# Fitting an antibody to a nonpolar patch with acidic surroundings

The site on this target, a methylated-DNA-[protein]-cysteine S-methyltransferase DNA binding domain-containing protein from Streptomycetaceae, posed a mixed chemical problem. An antibody Fv had to cover prolines, leucines and glycine-exposed backbone while accommodating nearby carboxylates, which are costly to bury without polar partners.

Target sequence: MTDSGTDDGEGALPPFAESVLDLTERIPPGRVMTYGDVAEYLGEGGPRQVGRVMALYGGAVPWWRVIRADGALLPGHEQRALARYREEGTPLRSTAGRGPARGSRAAEDLPRVDLKLARWDGR

Starting Fv: VH: EVQLQESGPSLVKPSQTLSLTCSVTGVSISRYLWNWIRKFPGNKFEYMGYIGFLGITYYNPSLKSRISFTRDTSKNQFYLKLNSVTTEDTATYYCAIERQTIWGAGTTVTVSS VL: DVVMTQSPVSLPVSLGDQASISCRSSQSLLYSNGNNWLHWFLQKPGQSPKLLIYKASNRASGVPDRFSGSGSGTDFTFKISRVEAEDLGVYFCFQNFQNPVTFGGGTKLEIK

This is the structural model for those sequences.
């Protein structure tokens, strides 16, 4: 499958990117931070800029540990993320009882990370 | 060991599209950000841009209207297309990993009628 | 864009001499964590660029300790304490502090 690139007029700066990736490496297995949590911890940027760094550079770090505030899995990488969460014991929350699907399971029925239990405070 | 190898035509005529391939071994390209850089005669380097982990691109504004990057993770290759070339695009073209830590040996492209 | 000014353009040396190369940036490359996003590489004819020094002063893996870098902000220096024949080639500084990445004009290290 050939990926078509999406233009990023601002780009992510390498120094900020390194800070985000270094922090990501320190998140313990089974814990997560939101994009906003990362920005607040670093005192720089915002959730959008952190998300950009993860989208550009995240493949070589535990990218599944930095997530959206709603706990949603990374689009296109859901099964890879789930495998990592199950391996690490990351708390998940089921969507089966919240949005019943008739028939076969759909992608929007995948579990989400349970931020109430999984969120890491930086310690 | 990560290795990168550029390939493509050595001669392109003005107004045509230059297409180059970077072939990667040692890592999956899906894990990293990948760069294109060129060197003009006279030891002048120009950064062309990158394609990131999720396929998001950055292009140097000097080239933005003419350039595009794509990738094929199944072949472990990423690609450069540069439209409407002129003799001023004559250069050696390099690909490099992430923070420009490992580069290919380059491929020289001459734009000439 | 960040303008990178490198000097000298050519540096003739005898084997065993010290070599010193200067790189200046049009704006500070110092990040808030104390790291300078200024790097040095060597390119020999027909070969891939080889990273030597990253973040102003750190040697890349496998780079001999006769190579060193120093400086901060806008002024940086690269040194070879005792030049060997394998050190000949063109040395470049570059910054990736801010997009686009930009490069110095190169310094050719050559035998007198």
């Amino acid at each position: 499958m050939t990926d078509s690139g999406t233009d990023d007029g601002e780009g992510a700066l390498p120094p900020f990117a390194e800070s985000v990736l270094d922090l990501t490496e320190r998140i313990p297995p089974g814990r997560v931070m939101t994009y906003g949590d990362v920005a607040e911890y670093l005192g720089e940027g915002g959730p959008r800029q952190v998300g950009r760094v993860m989208a550009l550079y995240g493949g070589a770090v535990p990218w599944w540990r930095v997530i959206r505030a709603d706990g949603a899995l990374l689009p296109g990488h859901e099964q890879r993320a789930l495998a990592r969460y199950r391996e690490e014991g990351t708390p998940l929350r089921s969507t089966a009882g919240r949005g019943p699907a008739r028939g076969s399971r759909a992608a929007e029925d995948l579990p989400r990370v349970d931020l109430k239990l999984a969120r890491w405070d930086g310690r | 060991e990560v290795q990168l190898q550029e390939s493509g035509p050595s001669l392109v005529k003005p107004s045509q599209t230059l297409s180059l391939t970077c072939s990667v071994t040692g890592v999956s390209i899906s894990r990293y950000l990948w760069n294109w850089i060129r060197k003009f005669p006279g030891n002048k380097f120009e950064y062309m841009g990158y394609i990131g982990f999720l396929g998001i691109t950055y292009y140097n504004p000097s080239l933005k209207s003419r350039i595009s990057f794509t990738r094929d993770t199944s072949k472990n290759q990423f690609y450069l297309k540069l439209n409407s070339v002129t003799t001023e695009d004559t250069a050696t073209y390099y690909c490099a990993i992430e923070r420009q830590t490992i580069w290919g040996a380059g491929t020289t492209v001459t734009v000439s009628s | 864009d960040v303008v990178m000014t490198q000097s000298p353009v050519s540096l003739p040396v005898s084997l065993g001499d010290q070599a010193s190369i200067s790189c200046r940036s049009s704006q500070s490359l110092l990040y808030s964590n104390g790291n300078n996003w200024l790097h040095w590489f060597l390119q020999k004819p027909g070969q891939s660029p080889k990273l030597l020094i990253y973040k102003a002063s750190n040697r890349a893996s496998g780079v001999p300790d006769r190579f060193s870098g120093s400086g901060s902000g806008t002024d940086f220096t690269f040194k070879i304490s005792r030049v060997e024949a394998e050190d000949l080639g063109v040395y470049f500084c570059f910054q990736n502090f801010q997009n686009p990445v930009t490069f110095g004009g190169g310094t050719k290290l050559e035998i007198k």

Nothing here was measured: the structures were predicted, and the effect of each substitution was inferred from the computed interface. H: and L: mark the antibody's heavy and light chains, unprefixed residues belong to the target, and numbering is sequential along each chain.

Initially, the heavy chain covered the helix end and loop from A55 to A60, while the light chain met P14, P15, E18 and E44. Each mutant was compared with the baseline, meaning the best design up to that point.

## H:F53N and H:E98A

This pair was predicted to destabilize the complex severely. In the baseline, H:F53 in CDR-H2 lay across A55 through G59 and W63, while H:E98 in CDR-H3 rested against Y57. Asparagine could hardly replace that broad nonpolar face, but the mutant had no reliable pose, and the alanine may also have contributed.

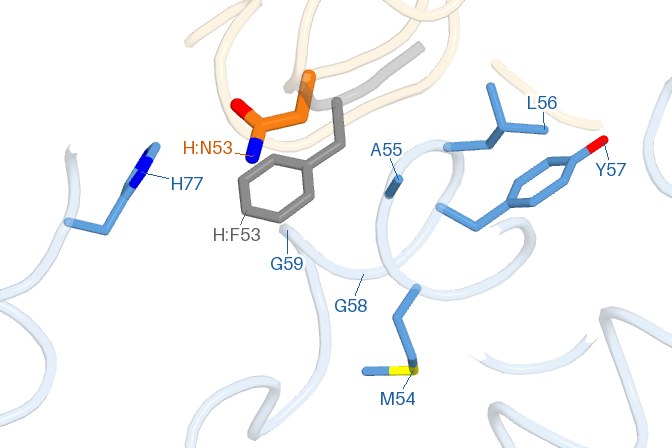
H:F53N overlaid on the baseline pose near A55 to G59, with the old side chain gray, the new one orange and target residues blue. These views use one predicted model apiece and draw its polar contacts as dashes; a bond that most other predictions lack is treated as absent in the text.

## H:F53I and H:E98M

Hydrophobic replacements at the same positions also brought a large predicted destabilization, with no dependable binding geometry. Isoleucine is branched where phenylalanine is flat, so shape may have mattered against G58 and G59. Methionine's effect beside Y57 could not be separated out.

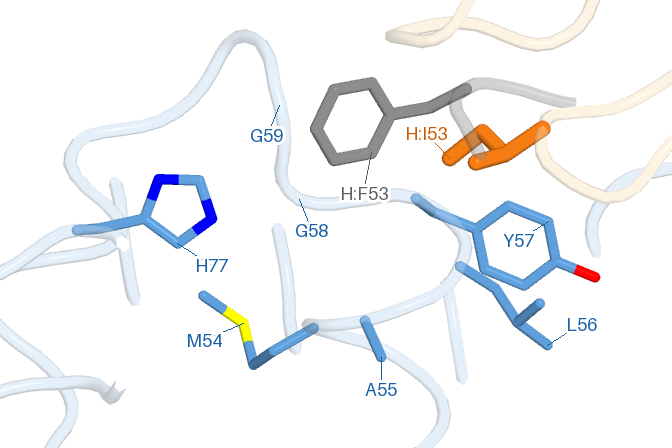
H:F53I beside target residues M54 to G59 and H77.

## L:Y31M and L:W37E

The complex was predicted to be far less stable with these substitutions. L:Y31 in CDR-L1 had touched P15 and hydrogen-bonded to E44, and framework residue L:W37 had covered P14, P15 and E18. The mutant could not be placed reliably, but it removed rings suited to proline packing and plausibly set a negative charge beside E18.

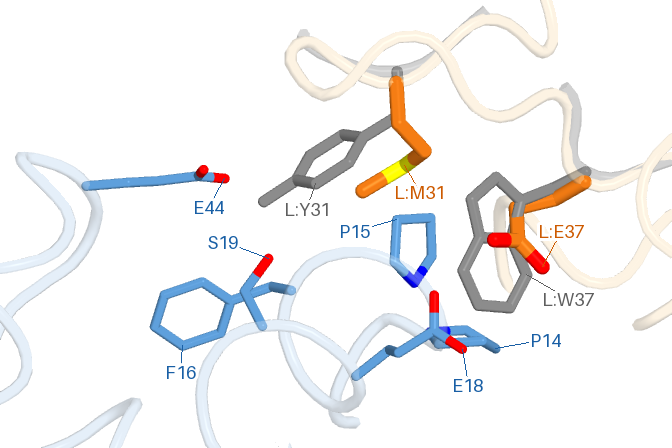
L:Y31M and L:W37E superimposed on the baseline pose near P14, P15, E18 and E44.

## H:L33F, H:Y50I and L:Y31S

Together these were predicted to destabilize the complex. In a shifted pose, H:F33 in CDR-H1 kept Y57 but exchanged L56 for L13. H:I50 in CDR-H2 touched Y57, giving up the tyrosine's L56 packing and hydrogen bond to the A12 backbone. The short L:S31 held neither P15 nor E44. New contacts with A55 and R52 apparently did not offset these losses and others at G59 and A60.

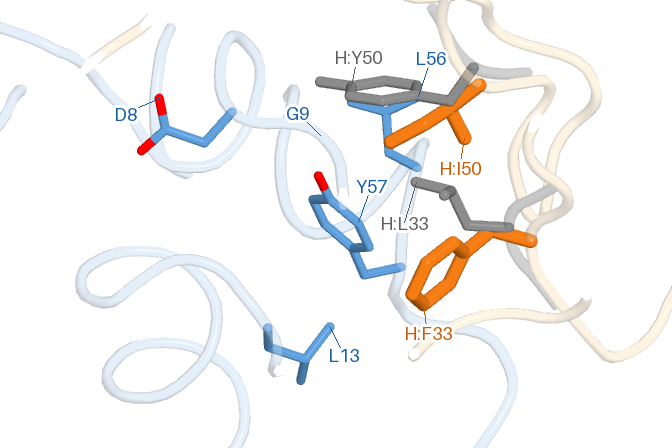
H:Y50I and H:L33F near L13, L56 and Y57, with the old binder laid onto the new pose.

## H:L33A and L:Y31I

A large predicted destabilization followed, and the binding mode was left uncertain. Alanine shortened the side chain that had reached L56 and Y57, while isoleucine had no hydroxyl to offer E44. Both sides of the interface may therefore have suffered.

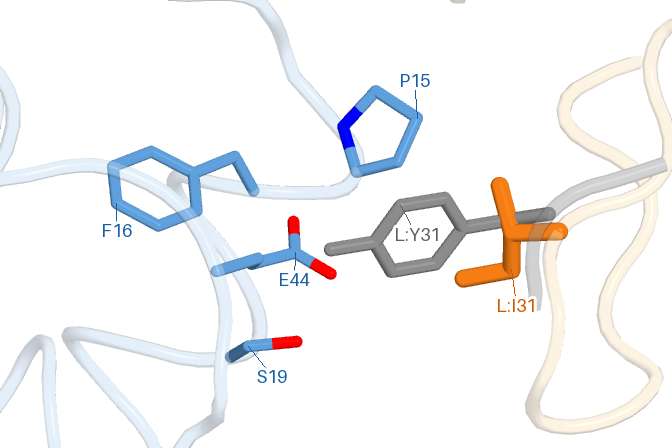
L:Y31I beside P15, F16, S19 and E44.

## H:L54S, L:Y31F and L:S32I

This mutant was predicted to destabilize the complex sharply and gave no trustworthy pose. H:L54 in CDR-H2 had packed against A55 and L74, a role poorly suited to serine. In CDR-L1, phenylalanine removed the hydroxyl that bonded to E44, and isoleucine replaced a serine that grazed it. That carboxylate may have been left in overly greasy surroundings.

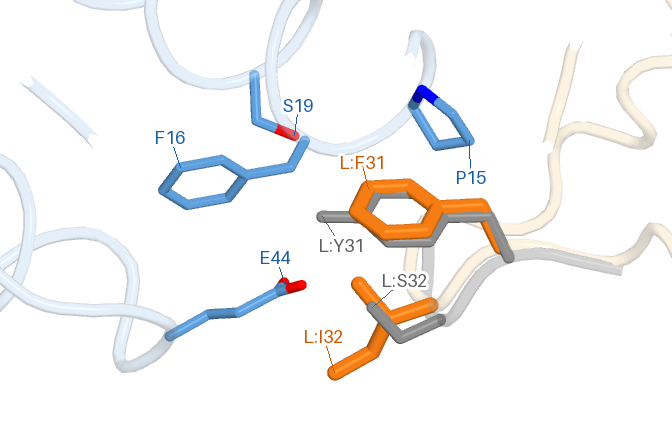
L:Y31F and L:S32I overlaid on the baseline pose near P15 and E44.

## L:Y31K and L:F97Y

These substitutions were predicted to stabilize the complex, and the mutant replaced the starting design as the baseline. L:K31 retained P15 packing and turned the E44 hydrogen bond into a salt bridge, as suits a hydrocarbon stem with a charged tip. L:Y97 in CDR-L3 only brushed P15, where phenylalanine had packed.

The pose also moved. H:E98 and H:R99 reached L13, and L:Y54 reached E10, while H:R99 lost its E18 salt bridge and H:R31 left G59. The gain could not be assigned to lysine alone.

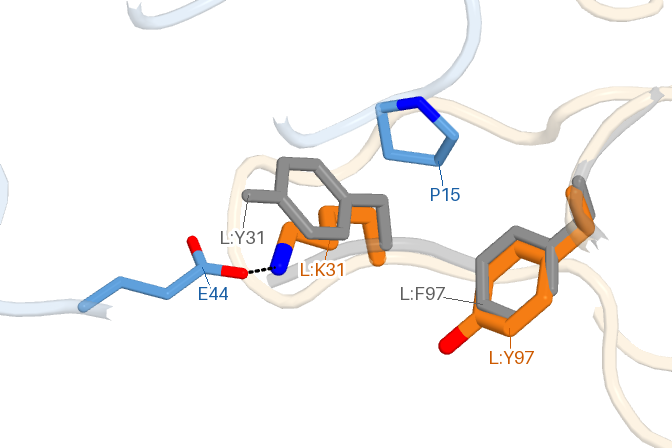
L:Y31K and L:F97Y near P15 and E44, with the old binder laid onto the new pose.

## H:I102L and L:Y54F

The prediction for this pair was a less stable complex. H:I102 in CDR-H3 had no persistent target contact, and neither did its replacement. In CDR-L2, L:F54 kept the tyrosine's E10 and G11 contacts and added G9. Elsewhere, H:F53 regained a backbone hydrogen bond with A55, and H:R99 its E18 salt bridge. The contacts did not explain the decline.

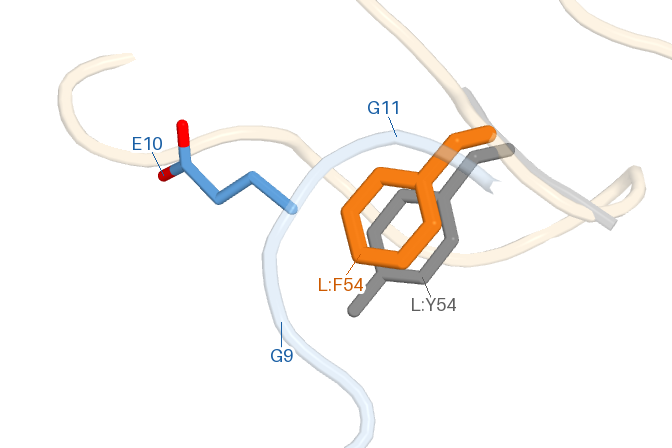
L:Y54F beside G9, E10 and G11.

## H:F53M and H:R99Q

Here the predicted destabilization was large, and no clear pose emerged. H:F53 had covered A55, L56, G58 and G59, while H:R99 in CDR-H3 had touched L13 and formed a salt bridge with D7. Trading a rigid ring for a flexible chain, or removing a positive charge beside an acidic segment, could each have been costly.

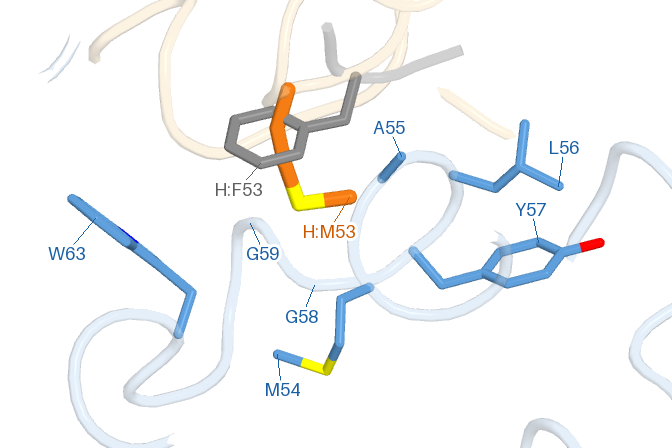
H:F53M with target residues M54 to G59 and W63.

## H:F53R, H:L54P and H:R99H

This combination was predicted to destabilize the complex greatly, leaving its geometry unresolved. Arginine brought charge to a largely nonpolar patch. Proline restricted the backbone and removed its NH where H:L54 had made a backbone hydrogen bond with A55. Histidine, shorter and mostly neutral, was unlikely to preserve the D7 salt bridge.

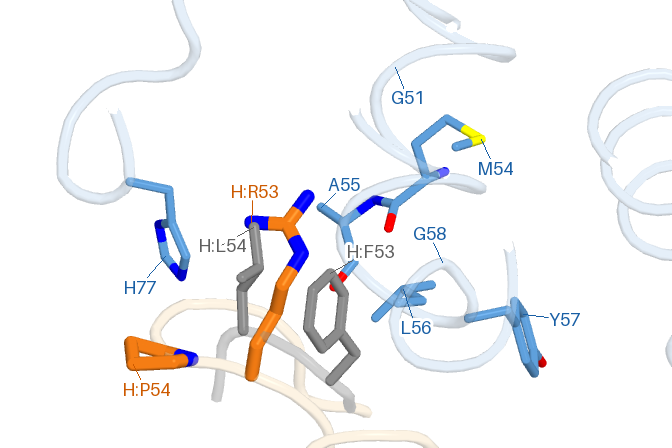
H:F53R and H:L54P superimposed on the baseline pose near M54 to G58.

## H:T101A and L:K55R

Predicted stability fell steeply with these substitutions. H:T101 in CDR-H3 had only skimmed E10 and G11, whereas L:K55 in CDR-L2 had formed a salt bridge with E18. Arginine preserved the charge, so its bulkier tip or an altered CDR-H3 conformation might have been responsible. Without a reliable pose, the cause remained open.

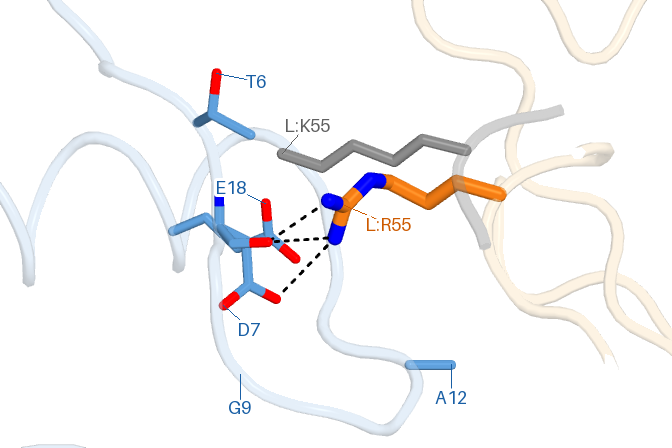
L:K55R with target residues including D7, A12 and E18.

## H:E98Y and L:A60Q

This pair was predicted to be strongly destabilizing. H:E98 had packed against L13 and Y57 despite lying near the like-charged D7, and framework residue L:A60 had sat against E10. Any relief from repulsion may have been outweighed by crowding from the larger side chains, although no dependable structure was available to show it.

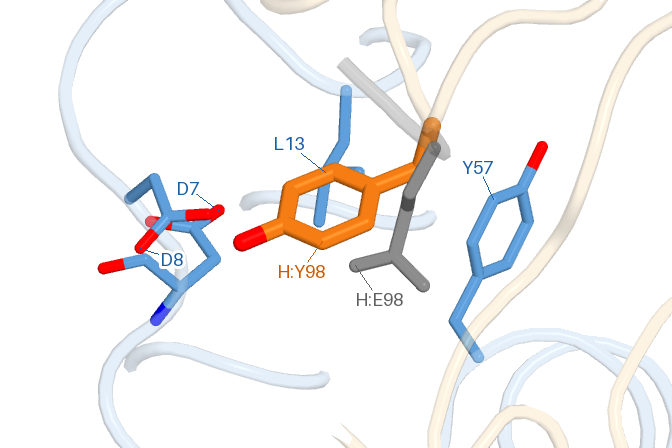
H:E98Y overlaid on the baseline pose near D7, D8, L13 and Y57.

## H:Y50L and L:H39V

Replacing these rings was predicted to destabilize the complex by a wide margin. H:Y50 had contacted L56, and framework residue L:H39 had contacted A12. The mutant's placement was uncertain, but smaller aliphatic side chains may have fallen short of those partners or disturbed the antibody's own packing.

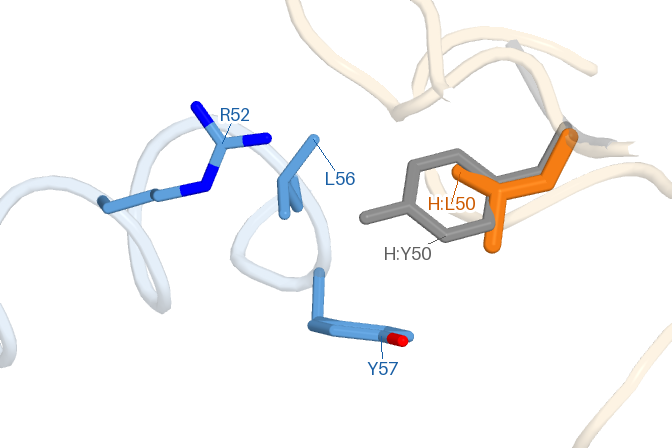
H:Y50L superimposed on the baseline pose near R52, L56 and Y57.

## L:W37Y and L:Y97F

A more stable complex was predicted, and both substitutions entered the baseline. L:Y37 kept the tryptophan's packing against P15 and E18 and added a hydrogen bond to E18. The restored L:F97 again packed against P15. L:K55 also gained packing with E18, while H:E98 lost L13. Tyrosine plausibly suited a proline beside a carboxylate, though the reversion may have shared the credit.

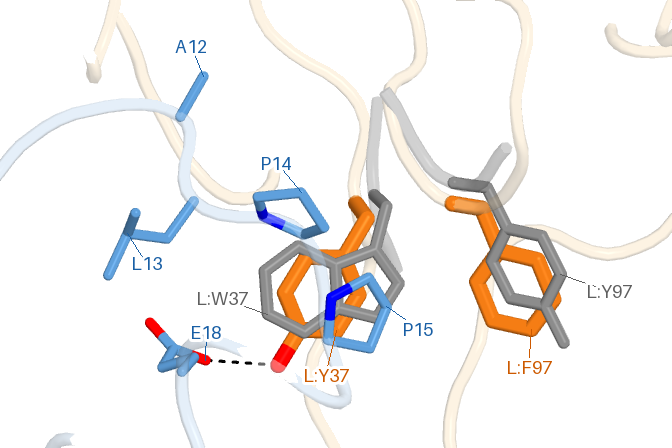
L:W37Y and L:Y97F beside A12 to P15 and E18.

## H:I56G, H:Y58E and L:K31Y

This mutant was predicted to stabilize the complex and became the baseline. The restored L:Y31 kept P15 contact and hydrogen-bonded to E44 in place of the salt bridge. In CDR-H2, H:G56 gave up most of the isoleucine's L56 packing, and H:E58 made no lasting contact where tyrosine had grazed R52. These contacts did not account for the gain. Glycine may have let the loop relax, but that was not tested alone.

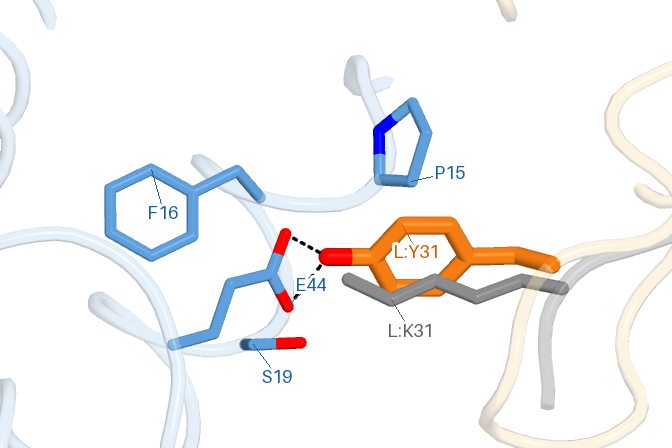
L:K31Y beside P15, F16, S19 and E44.

## H:L33I and H:Y50F

These conservative substitutions were predicted to destabilize the complex. H:I33 retained Y57 but lost L56, while H:F50 kept L56 and added Y57. Nearby, H:F53 lost its L56 packing and H:E98 left Y57. H:E58 gained L56 and H:R99 formed a salt bridge with E18, but the rearranged packing seemed a poorer fit overall.

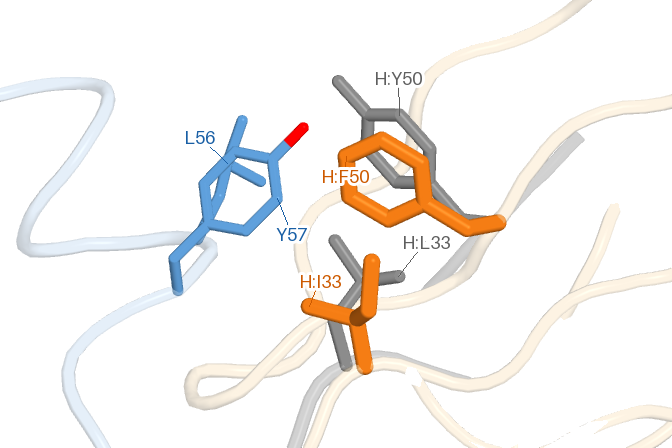
H:Y50F and H:L33I beside L56 and Y57.

## H:F53M and H:R99K

The predicted result was a major destabilization. In a shifted pose, H:M53 touched G59 and A60, losing the ring's contacts with A55, L56, G58 and W63 and the backbone hydrogen bond to L56. H:K99 packed along G11 to L13 but lacked the arginine residue's hydrogen bonds to the G9, E10 and A12 backbone. H:Y32, H:L33 and H:L54 also lost contacts. Preserving hydrophobicity and charge was apparently insufficient.

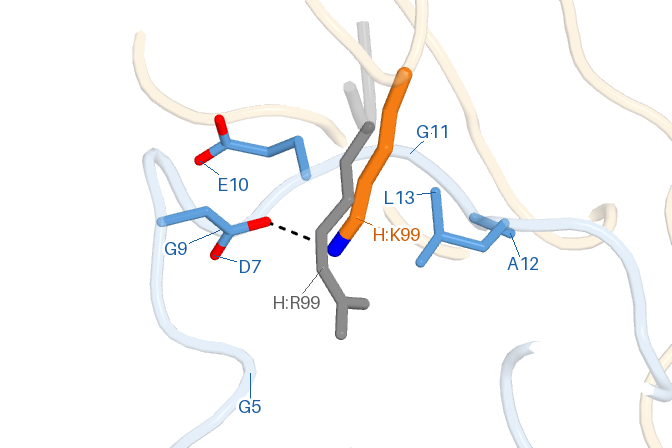
H:R99K with G5, D7 and G9 to L13.

## The design carrying H:I56G, H:Y58E and L:W37Y

The best design overall came from the H:I56G, H:Y58E and L:K31Y mutant, and its complex was predicted to be far more stable than the starting one. Because L:Y31K and L:F97Y had both reverted, only H:I56G, H:Y58E and L:W37Y remained.

Final Fv: VH: EVQLQESGPSLVKPSQTLSLTCSVTGVSISRYLWNWIRKFPGNKFEYMGYIGFLGGTEYNPSLKSRISFTRDTSKNQFYLKLNSVTTEDTATYYCAIERQTIWGAGTTVTVSS VL: DVVMTQSPVSLPVSLGDQASISCRSSQSLLYSNGNNYLHWFLQKPGQSPKLLIYKASNRASGVPDRFSGSGSGTDFTFKISRVEAEDLGVYFCFQNFQNPVTFGGGTKLEIK

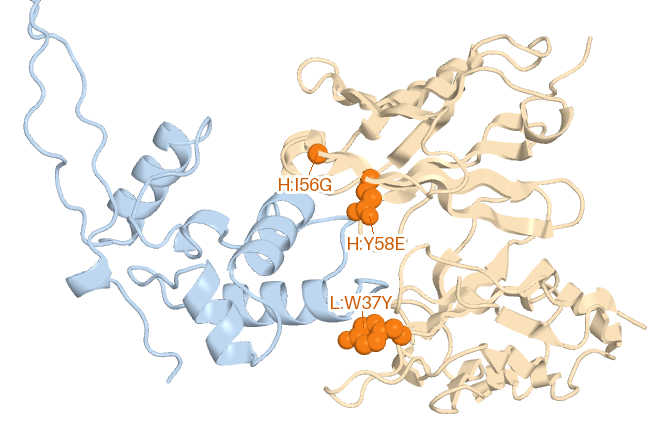
The whole final complex, with the target pale blue, the binder pale orange and the side chains that differ from the start as orange spheres.

## What the predictions favored

In the confidently modelled final interface, the heavy chain supplied closely fitted nonpolar surfaces. H:F53 lay over the helix end and its glycines, H:L54 met A55 and L74, H:L33 met L56 and Y57, and H:Y50 met L56. Every mutant lacking H:F53 fared far worse, although each carried another substitution.

Around P15, the predictions favored packing combined with hydrogen-bond donors: tyrosine or lysine at L:31 for E44, and tyrosine at L:37 for E18, supported by the L:K55 salt bridge and the L:F97 ring. Along the acidic N-terminal segment, H:R99 and L:N96 bonded to backbone, H:T101 to D7, and L:S61 to E10. Large hydrophobic side chains were not required at H:56 or H:58.

With the caveat that no substitution was tested alone, the predictions argued against removing the donor facing E44, placing an acid beside E18, reshaping H:L33 or H:Y50, and replacing H:F53, H:E98 or H:R99. Even swaps that kept charge or hydrophobicity often fared poorly, suggesting that this site also demanded the right side-chain shape and hydrogen-bond geometry.